# Shaping a minibinder against a YCII-related domain

The target is a YCII-related domain-containing protein from Acidobacteriaceae.

Target sequence: MPVPEEILPTDQTGPTPDSRPANIPRNLKPYFLCFLVKGPKWDEPEGAETLMPAQLAFLRDQIEWRRYKLAGPVTAAGDIVGFSILEAADAAAALALANQDPAVLAGRVNAQILPAILPSLDTLKIEFPTRR

Starting binder sequence: DELTKEEDKKLLDIYNKTKSLAAVFLILQMIYGKKHGIKSLYDLSEEDKKEIIRLGKKFFKKHGIDASGFDYEKFFNN

Computed backbone of the complex, before any changes:
Amino acid sequence: MPVPEEILPTDQTGPTPDSRPANIPRNLKPYFLCFLVKGPKWDEPEGAETLMPAQLAFLRDQIEWRRYKLAGPVTAAGDIVGFSILEAADAAAALALANQDPAVLAGRVNAQILPAILPSLDTLKIEFPTRR
Amino acid sequence: DELTKEEDKKLLDIYNKTKSLAAVFLILQMIYGKKHGIKSLYDLSEEDKKEIIRLGKKFFKKHGIDASGFDYEKFFNN
């Protein structure tokens, strides 16, 4: 279902005052929501000890490369276990990126990608410990 | 340097599944960064960007992929 035109980022008319509705952020950008959903090997015990550190390293790398804007576990009960926001040229690029997640490659989760509009996350700070 | 056989196959598989130049180029950038020990976007030099673009153009040409509309520079500025 398309998002109503009046809330999408647009470069339409420049000569008139801003006609967009009040209370909509003016710094909207396109992003992709990524949900990690339990996969066929979710309950596989073998390899679990090494998989989580590998996934965390992947996520940190992608955040430092500004491909992921943020990521975290979903703490509610249910089949959705992770959430992230990606900046990518299109949905295929976003999915290709998310599929490099070691937990996805191992079949523990599947990535689902949804296009979304959010205020810009360009100034978001994520604090990691210093690498040695 | 040049893409290995394994890297080339990975990118071609991605293209065949997605038909997305952006998806292929994203994964190429990821492969390059890992191979060269580049830790973040901040550490990516202009020389590295030019080399990634060269590798991408070579890959598309080798496999007969029409990339005439792909904006390589815009990709790095997002």

All structures and changes in binding described here are computed, not measured.

## The helices and their neighboring loops

Round 1 puts glutamine in place of the binder's Lys10 and aspartate in place of Ser20. The binder is predicted to bind much more weakly. In the starting design, Lys10 hydrogen-bonds to target Gln100 and Ser20 to target Asp90. The variant has no reliable pose, though an aspartate facing Asp90 could plausibly turn a hydrogen bond into repulsion. The starting sequence remains the working design.

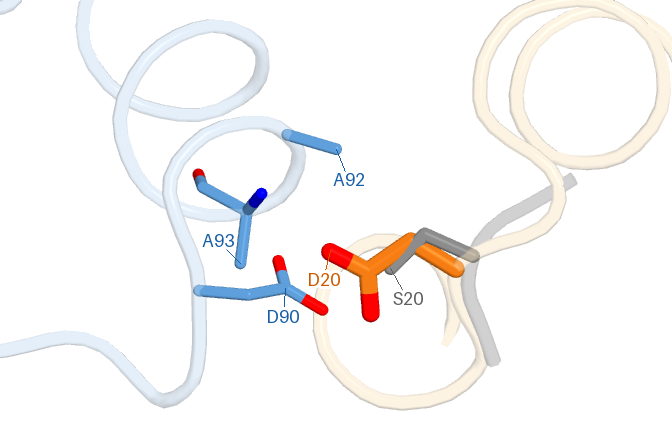
Aspartate in place of Ser20, overlaid on the earlier pose near target Asp90, with the old side chain gray, the new one orange and target residues blue. These views use one predicted model apiece and draw its polar contacts as dashes; the text counts only contacts that most of the models share.

Round 2 brings leucine in place of Ala23 and valine in place of Ile38. In their presence, predicted binding is greatly diminished, and the pair is dropped. Ala23, in the second helix, rests against target Ala93, while Ile38, in the following loop, touches target Trp65. Crowding at the first site or reduced coverage at the second could be responsible, but the model settles on no arrangement that would tell.

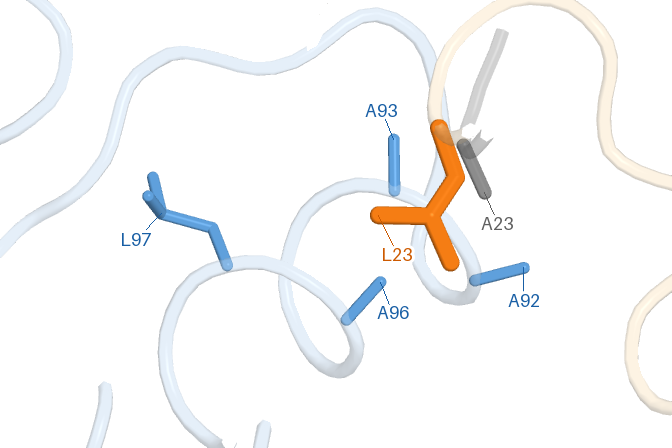
Leucine in place of Ala23, overlaid on the earlier pose beside target Ala92, Ala93, Ala96 and Leu97.

Round 3 sets leucine in place of Lys39 and phenylalanine in place of Asn78 against the working design. The variant is predicted to be far weaker and is discarded. Lys39 lies near the like charge of target Arg131, and the terminal Asn78 only grazes target Glu87. These contacts do not explain the loss, and the variant cannot be placed with confidence.

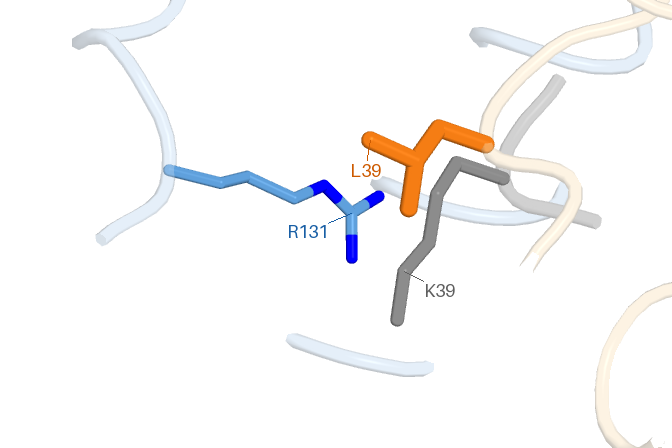
Leucine in place of Lys39, with target Arg131.

In round 4, with methionine in place of Leu26 and glutamate in place of Gln29, affinity is estimated to be lower, so neither is kept. Met26 retains leucine's contacts with target Arg67, Ala93 and Leu97 and adds Ala88. Glu29 makes a salt bridge to Arg67 where glutamine made a hydrogen bond, but no longer lies against target Trp65. The binder also loses hydrogen bonds from Lys10 and Ser20, which may outweigh the new charge pair.

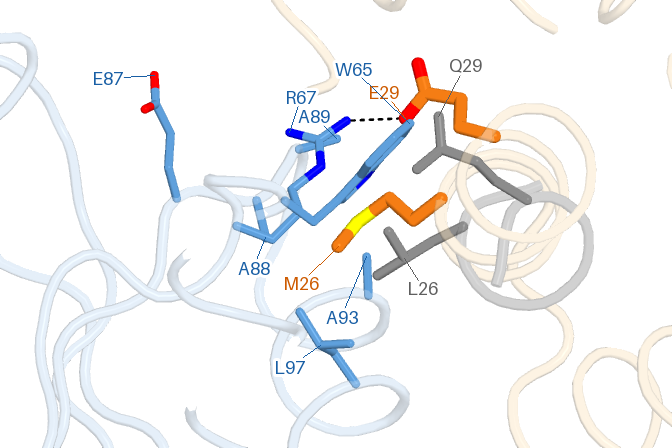
Methionine in place of Leu26 and glutamate in place of Gln29, with target Trp65, Arg67, Ala93 and Leu97.

Round 5 introduces serine in place of Ile38 and valine in place of Leu41. Modeling suggests a large loss of affinity, and the working design stands. Both original loop residues lie against target Trp65, and Leu41 also touches target Arg66 and makes a backbone hydrogen bond with Glu64. No dependable pose emerges, but a small polar serine would presumably cover the tryptophan ring poorly.

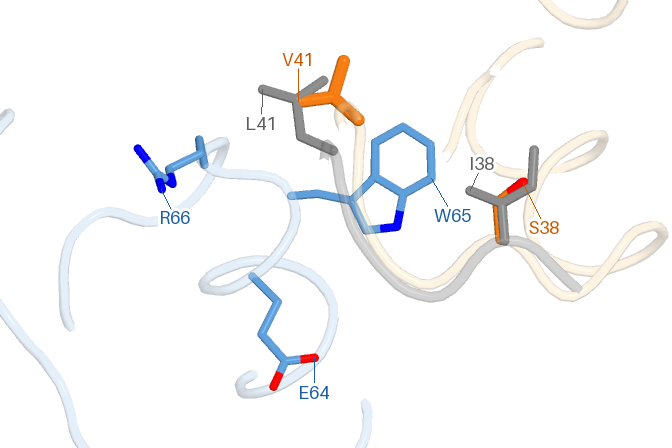
Valine in place of Leu41 and serine in place of Ile38, with target Glu64, Trp65 and Arg66.

In round 6, valine in place of Ala23 and asparagine in place of Met30 are expected to weaken the complex greatly, and both are set aside. The original residues meet target Ala93 and Gln100, respectively. The variant's position is uncertain. Both valine and asparagine favor helices less than the residues they replace, so the second helix itself may suffer.

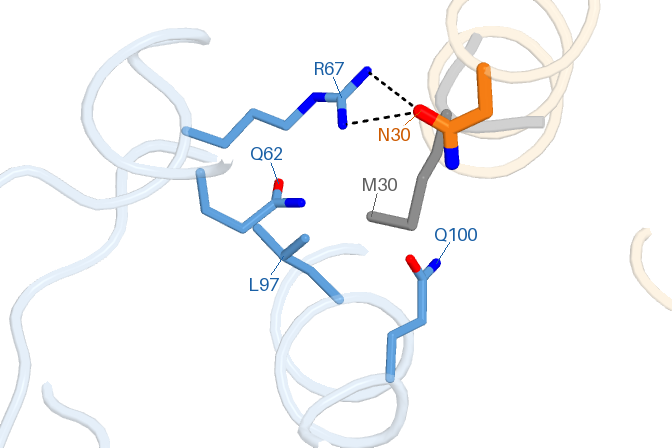
Asparagine in place of Met30, with target Gln62, Arg67, Leu97 and Gln100.

## The Trp65 loop and the alanine-rich helix

Round 7 puts lysine in place of Leu41. Following this replacement, the binder is predicted to bind more strongly, and the variant becomes the working design. Lys41 still lies against target Trp65 and Arg66, although the backbone hydrogen bond to Glu64 disappears, and the binder's Tyr42 now reaches Arg66. Lysine's hydrocarbon stem can supply packing while its tip stays solvated, so the gain may reflect a better-seated loop.

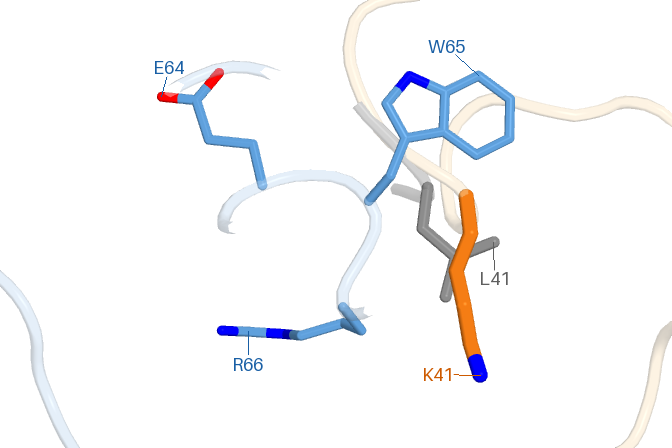
Lysine in place of Leu41, with target Glu64, Trp65 and Arg66.

Round 8 brings arginine in place of Lys10 and proline in place of Ala23. Predicted binding is sharply diminished, and neither is retained. With no trustworthy pose, the fate of the original contacts with target Gln100 and Ala93 is unknown. Proline lacks a backbone hydrogen-bond donor and could distort the second helix, though the two effects cannot be separated.

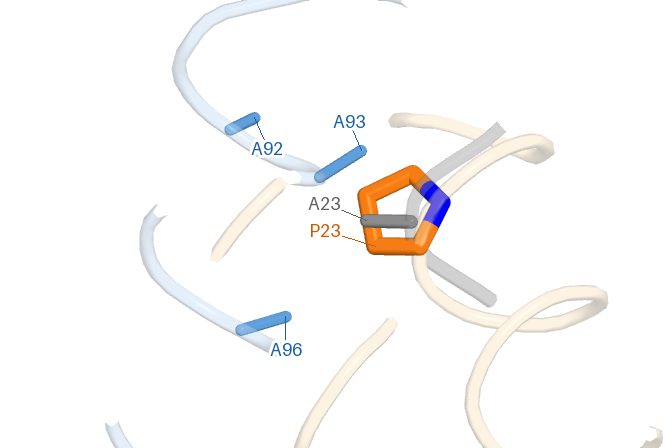
Proline in place of Ala23, with target Ala92, Ala93 and Ala96.

Round 9 compares leucine in place of Ile14 and tyrosine in place of Phe75 with the working design. The variant is predicted to be stronger, and both replacements carry forward. In the first helix, Leu14 settles against target Ala96, which isoleucine only brushed. Near the binder's end, Tyr75 meets target Ala89, whereas phenylalanine had no lasting partner. Met30 also gains target Leu97. Fuller coverage of this nonpolar surface probably helps, though neither replacement can be credited alone.

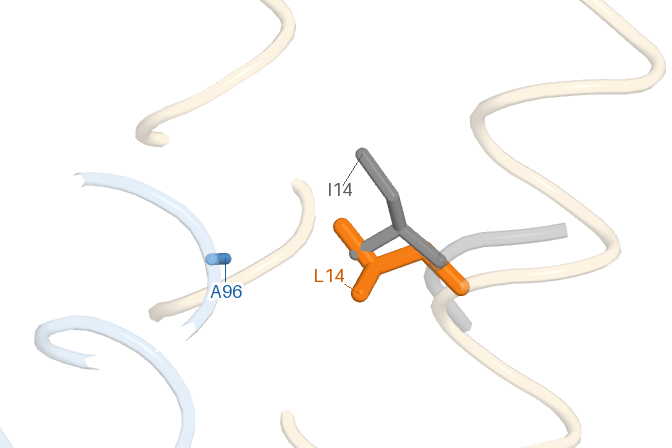
Leucine in place of Ile14, with target Ala96.

In round 10, with methionine in place of Leu26 alone, estimated affinity is lower than the working design's, so leucine stays. Methionine keeps the contacts with target Arg67, Ala93 and Leu97 and adds Ala96. The contacts offer no explanation for the decline. In this pose, the less flexible leucine may simply fit at lower cost.

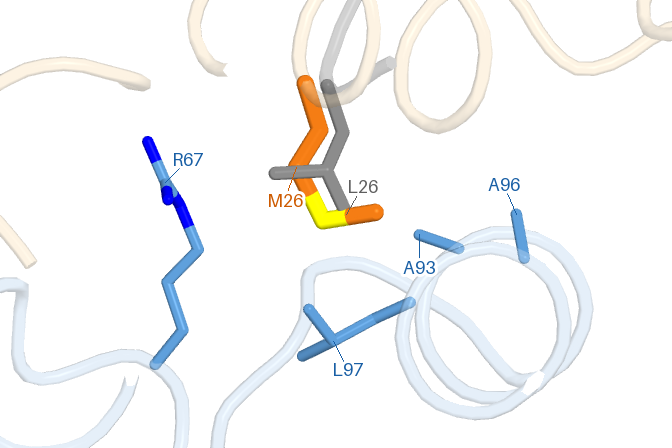
Methionine in place of Leu26, with target Arg67, Ala93, Ala96 and Leu97.

Round 11 introduces leucine in place of Met30 and glutamine in place of Lys41. Modeling suggests that the binder loses affinity, and the pair is dropped. Leu30 still touches target Gln100 but loses Leu97, while Gln41 keeps lysine's contacts with target Trp65 and Arg66. Either leucine's shorter reach in this pose or the missing charge could matter.

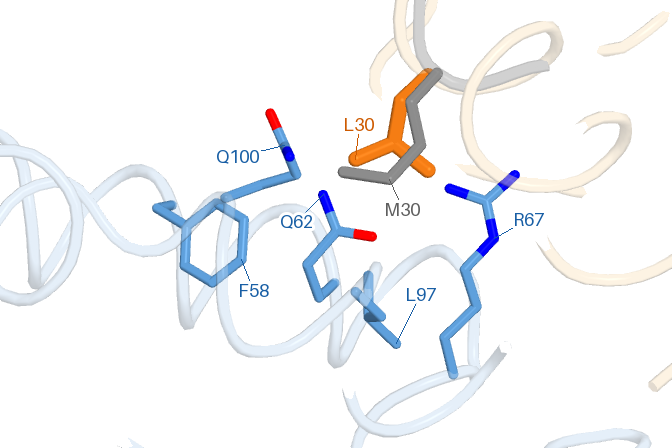
Leucine in place of Met30, with target Phe58, Gln62, Arg67, Leu97 and Gln100.

## The second helix and target Gln100

In round 12, arginine in place of Ser20 and glutamine in place of Ala23 are expected to weaken the complex substantially, and neither is kept. Arg20 finds no stable partner where serine hydrogen-bonded to target Asp90. The binder shifts, carrying position 23 from target Ala92 and Ala93 to Ala96, Asn99 and Gln100. Binder residues Lys10, Leu14 and Thr18 lose contacts, apparently without adequate compensation.

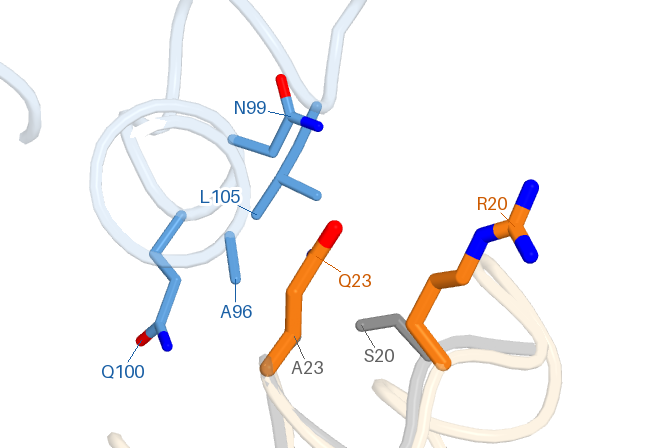
Glutamine in place of Ala23 and arginine in place of Ser20, with the old binder overlaid on the new pose near target Ala96, Asn99 and Gln100.

Round 13 puts valine in place of Ile27 and alanine in place of Ile38. The binder is predicted to bind far more weakly, and the working design is unchanged. Val27 scarcely reaches target Ala96 and Gln100, against which isoleucine packed. Ala38 still touches target Trp65 but loses the backbone hydrogen bond to it. Shortening both side chains probably loosens the fit.

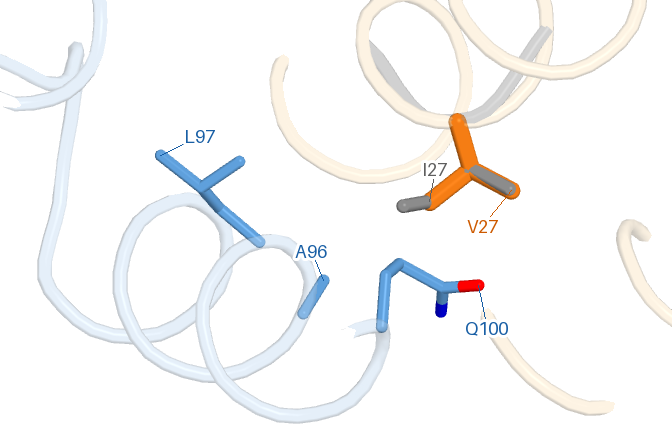
Valine in place of Ile27, with target Ala96, Leu97 and Gln100.

Round 14 brings leucine in place of Ala23 and serine in place of Asn77. Predicted binding is essentially unaffected, and the working design stays. Position 77 has no persistent target contact either way. The binder shifts so that Leu23 meets target Ala96 and Gln100, trading first-helix contacts for new ones between Met30 and target Asp61 and Gln62. Leucine is thus tolerable here, so round 2's result may owe more to its partner replacement or the earlier background.

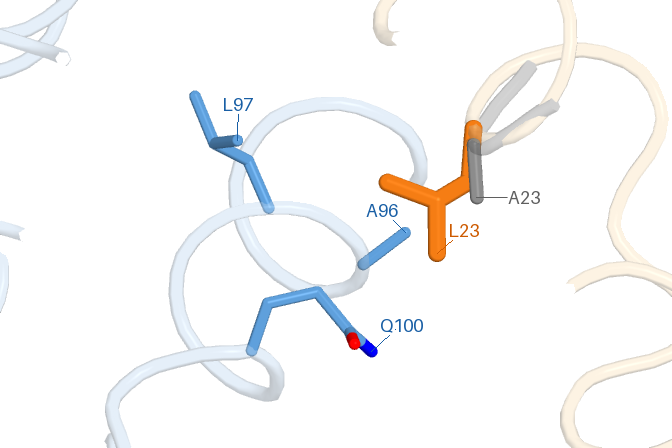
Leucine in place of Ala23, with the old binder overlaid on the new pose near target Ala96, Leu97 and Gln100.

Round 15 sets lysine in place of Ile27 and alanine in place of Lys41 against the working design. The variant is predicted to be stronger and takes its place. The binder adopts a different pose, in which Lys27 only skims target Gln100 and leaves Ala96. Ala41 forms a backbone-to-backbone hydrogen bond with target Trp65 and lies against it and Arg67. The first helix loses old contacts, but Leu14 gains target Gln100 and Leu105, and Lys17 also reaches Leu105. The benefit seems to come from this overall reseating.

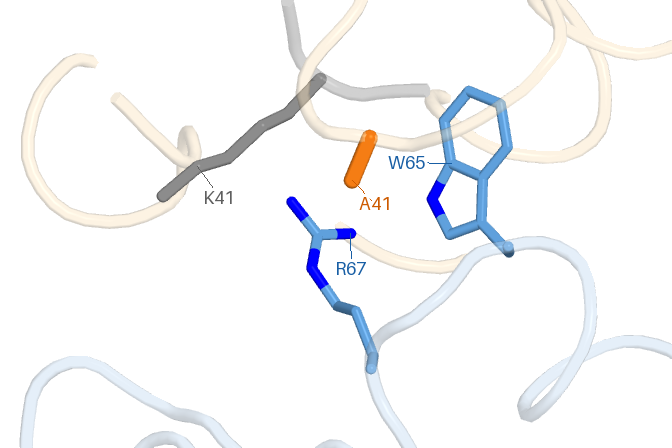
Alanine in place of Lys41, with the old binder overlaid on the new pose beside target Trp65 and Arg67.

## The surface around target Arg67

In round 16, with methionine in place of Leu26 and leucine in place of Met30, affinity is estimated to be higher, and both join the working design. Leu26 touched only target Leu97 in the new pose, whereas Met26 also reaches Arg67 and Ala96. Leu30 keeps target Asp61 and Trp65 while releasing Gln62. Each replacement appeared in weaker predictions earlier, so their value probably depends on the changed pose or on each other.

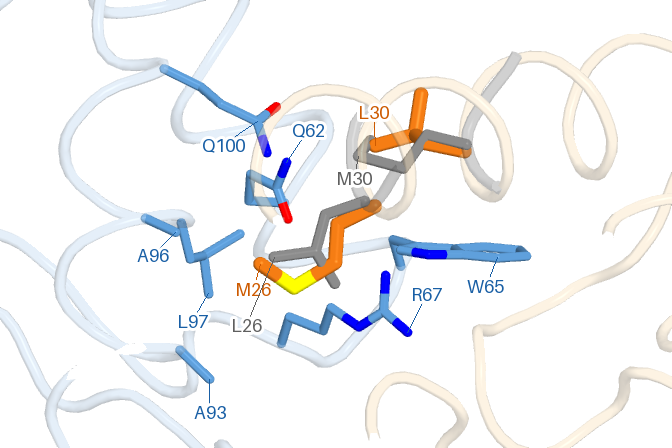
Methionine in place of Leu26 and leucine in place of Met30, with target Trp65, Arg67, Ala96 and Leu97.

Round 17 introduces isoleucine in place of Tyr75. Modeling suggests that the binder retains about the same affinity, and tyrosine is kept. The backbone hydrogen bond to target Arg67 survives, while packing against Ala93 is lost. Neighboring binder residues gain and lose contacts, apparently in balance, so the ring seems dispensable here.

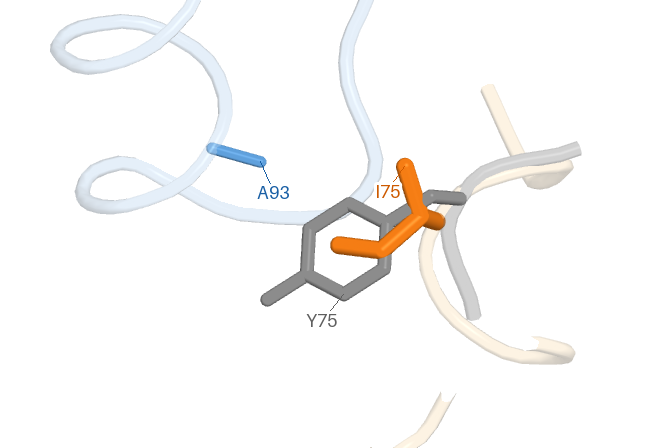
Isoleucine in place of Tyr75, with target Ala93.

In round 18, tyrosine in place of Ala23 and aspartate in place of Tyr75 are expected to weaken the complex greatly, and both are discarded. The pose changes, with Tyr23 leaving target Ala96 and Gln100 for Phe58, Asp61 and Pro102. Asp75 keeps the backbone bond to target Arg67 but loses Ala93. The binder's Leu14 and Lys17 leave target Leu105, suggesting that the tyrosine is accommodated at the first helix's expense.

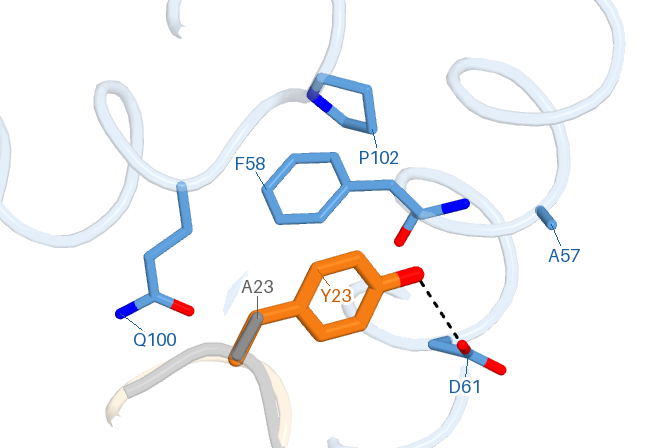
Tyrosine in place of Ala23, with the old binder overlaid on the new pose near target Phe58, Asp61 and Pro102.

Round 19 puts leucine in place of Ser40 and isoleucine in place of Ala41. The binder is predicted to bind much more weakly, and the pair is dropped. Leu40 touches target Arg66 as serine did. Ile41 retains its Trp65 contacts but loses target Arg67, as does the binder's Asn77, while Leu30 parts from target Asp61. The added bulk may keep the loop from seating closely in this pose.

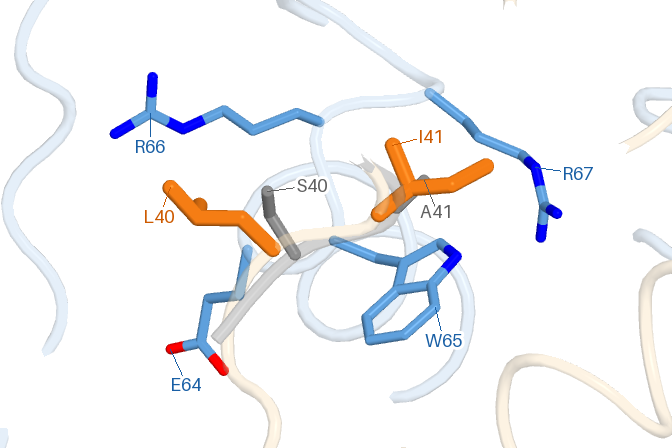
Isoleucine in place of Ala41 and leucine in place of Ser40, with target Glu64, Trp65, Arg66 and Arg67.

## The whole interface

The best design is the one from round 16, which has a confidently modeled interface and is predicted to bind far more strongly than the start. It carries Leu14, Met26, Lys27, Leu30, Ala41 and Tyr75.

Final binder sequence: DELTKEEDKKLLDLYNKTKSLAAVFMKLQLIYGKKHGIKSAYDLSEEDKKEIIRLGKKFFKKHGIDASGFDYEKYFNN

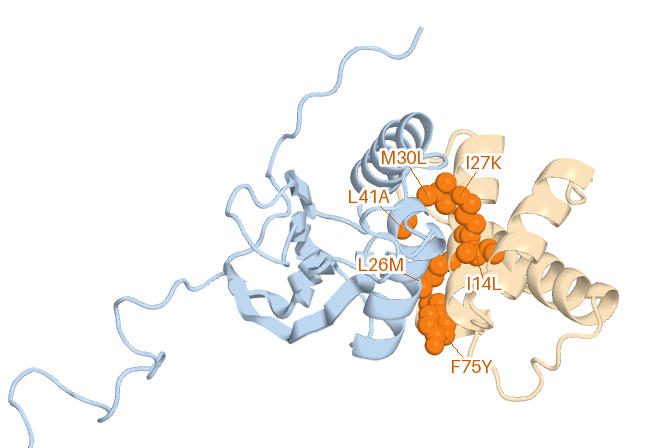
The final complex, with the target pale blue, the binder pale orange and side chains that differ from the start as orange spheres.

The predictions favor nonpolar cover for target Trp65, supplied by the binder's Leu30, Ile38, Ala41 and Leu44. Every variant that shortens Ile38 fares much worse, though always alongside another replacement. At position 41, lysine suits the earlier pose and alanine the later one, while valine and isoleucine appear only in unfavorable pairs.

Target Arg67 is favorably met by hydrogen bonds from the binder's Gln29, Asn77 and Tyr75 backbone, with tyrosine or isoleucine serving at position 75. Along the target's Ala93 to Leu105 surface, the predictions favor leucine at binder position 14, a small residue at 23 and, in the final pose, methionine at 26 paired with leucine at 30. Around the edge, binder Lys34 and Lys74 form salt bridges with target Asp61 and Asp90, and Tyr42 hydrogen-bonds to Glu87.

The predictions argue against extra bulk at positions 40 and 41 together and offer no gain from replacing Ala23, where only leucine, in a shifted pose, is tolerated. They also warn against judging a replacement by one added contact or salt bridge, since the preferred side chain can change with how the whole binder sits.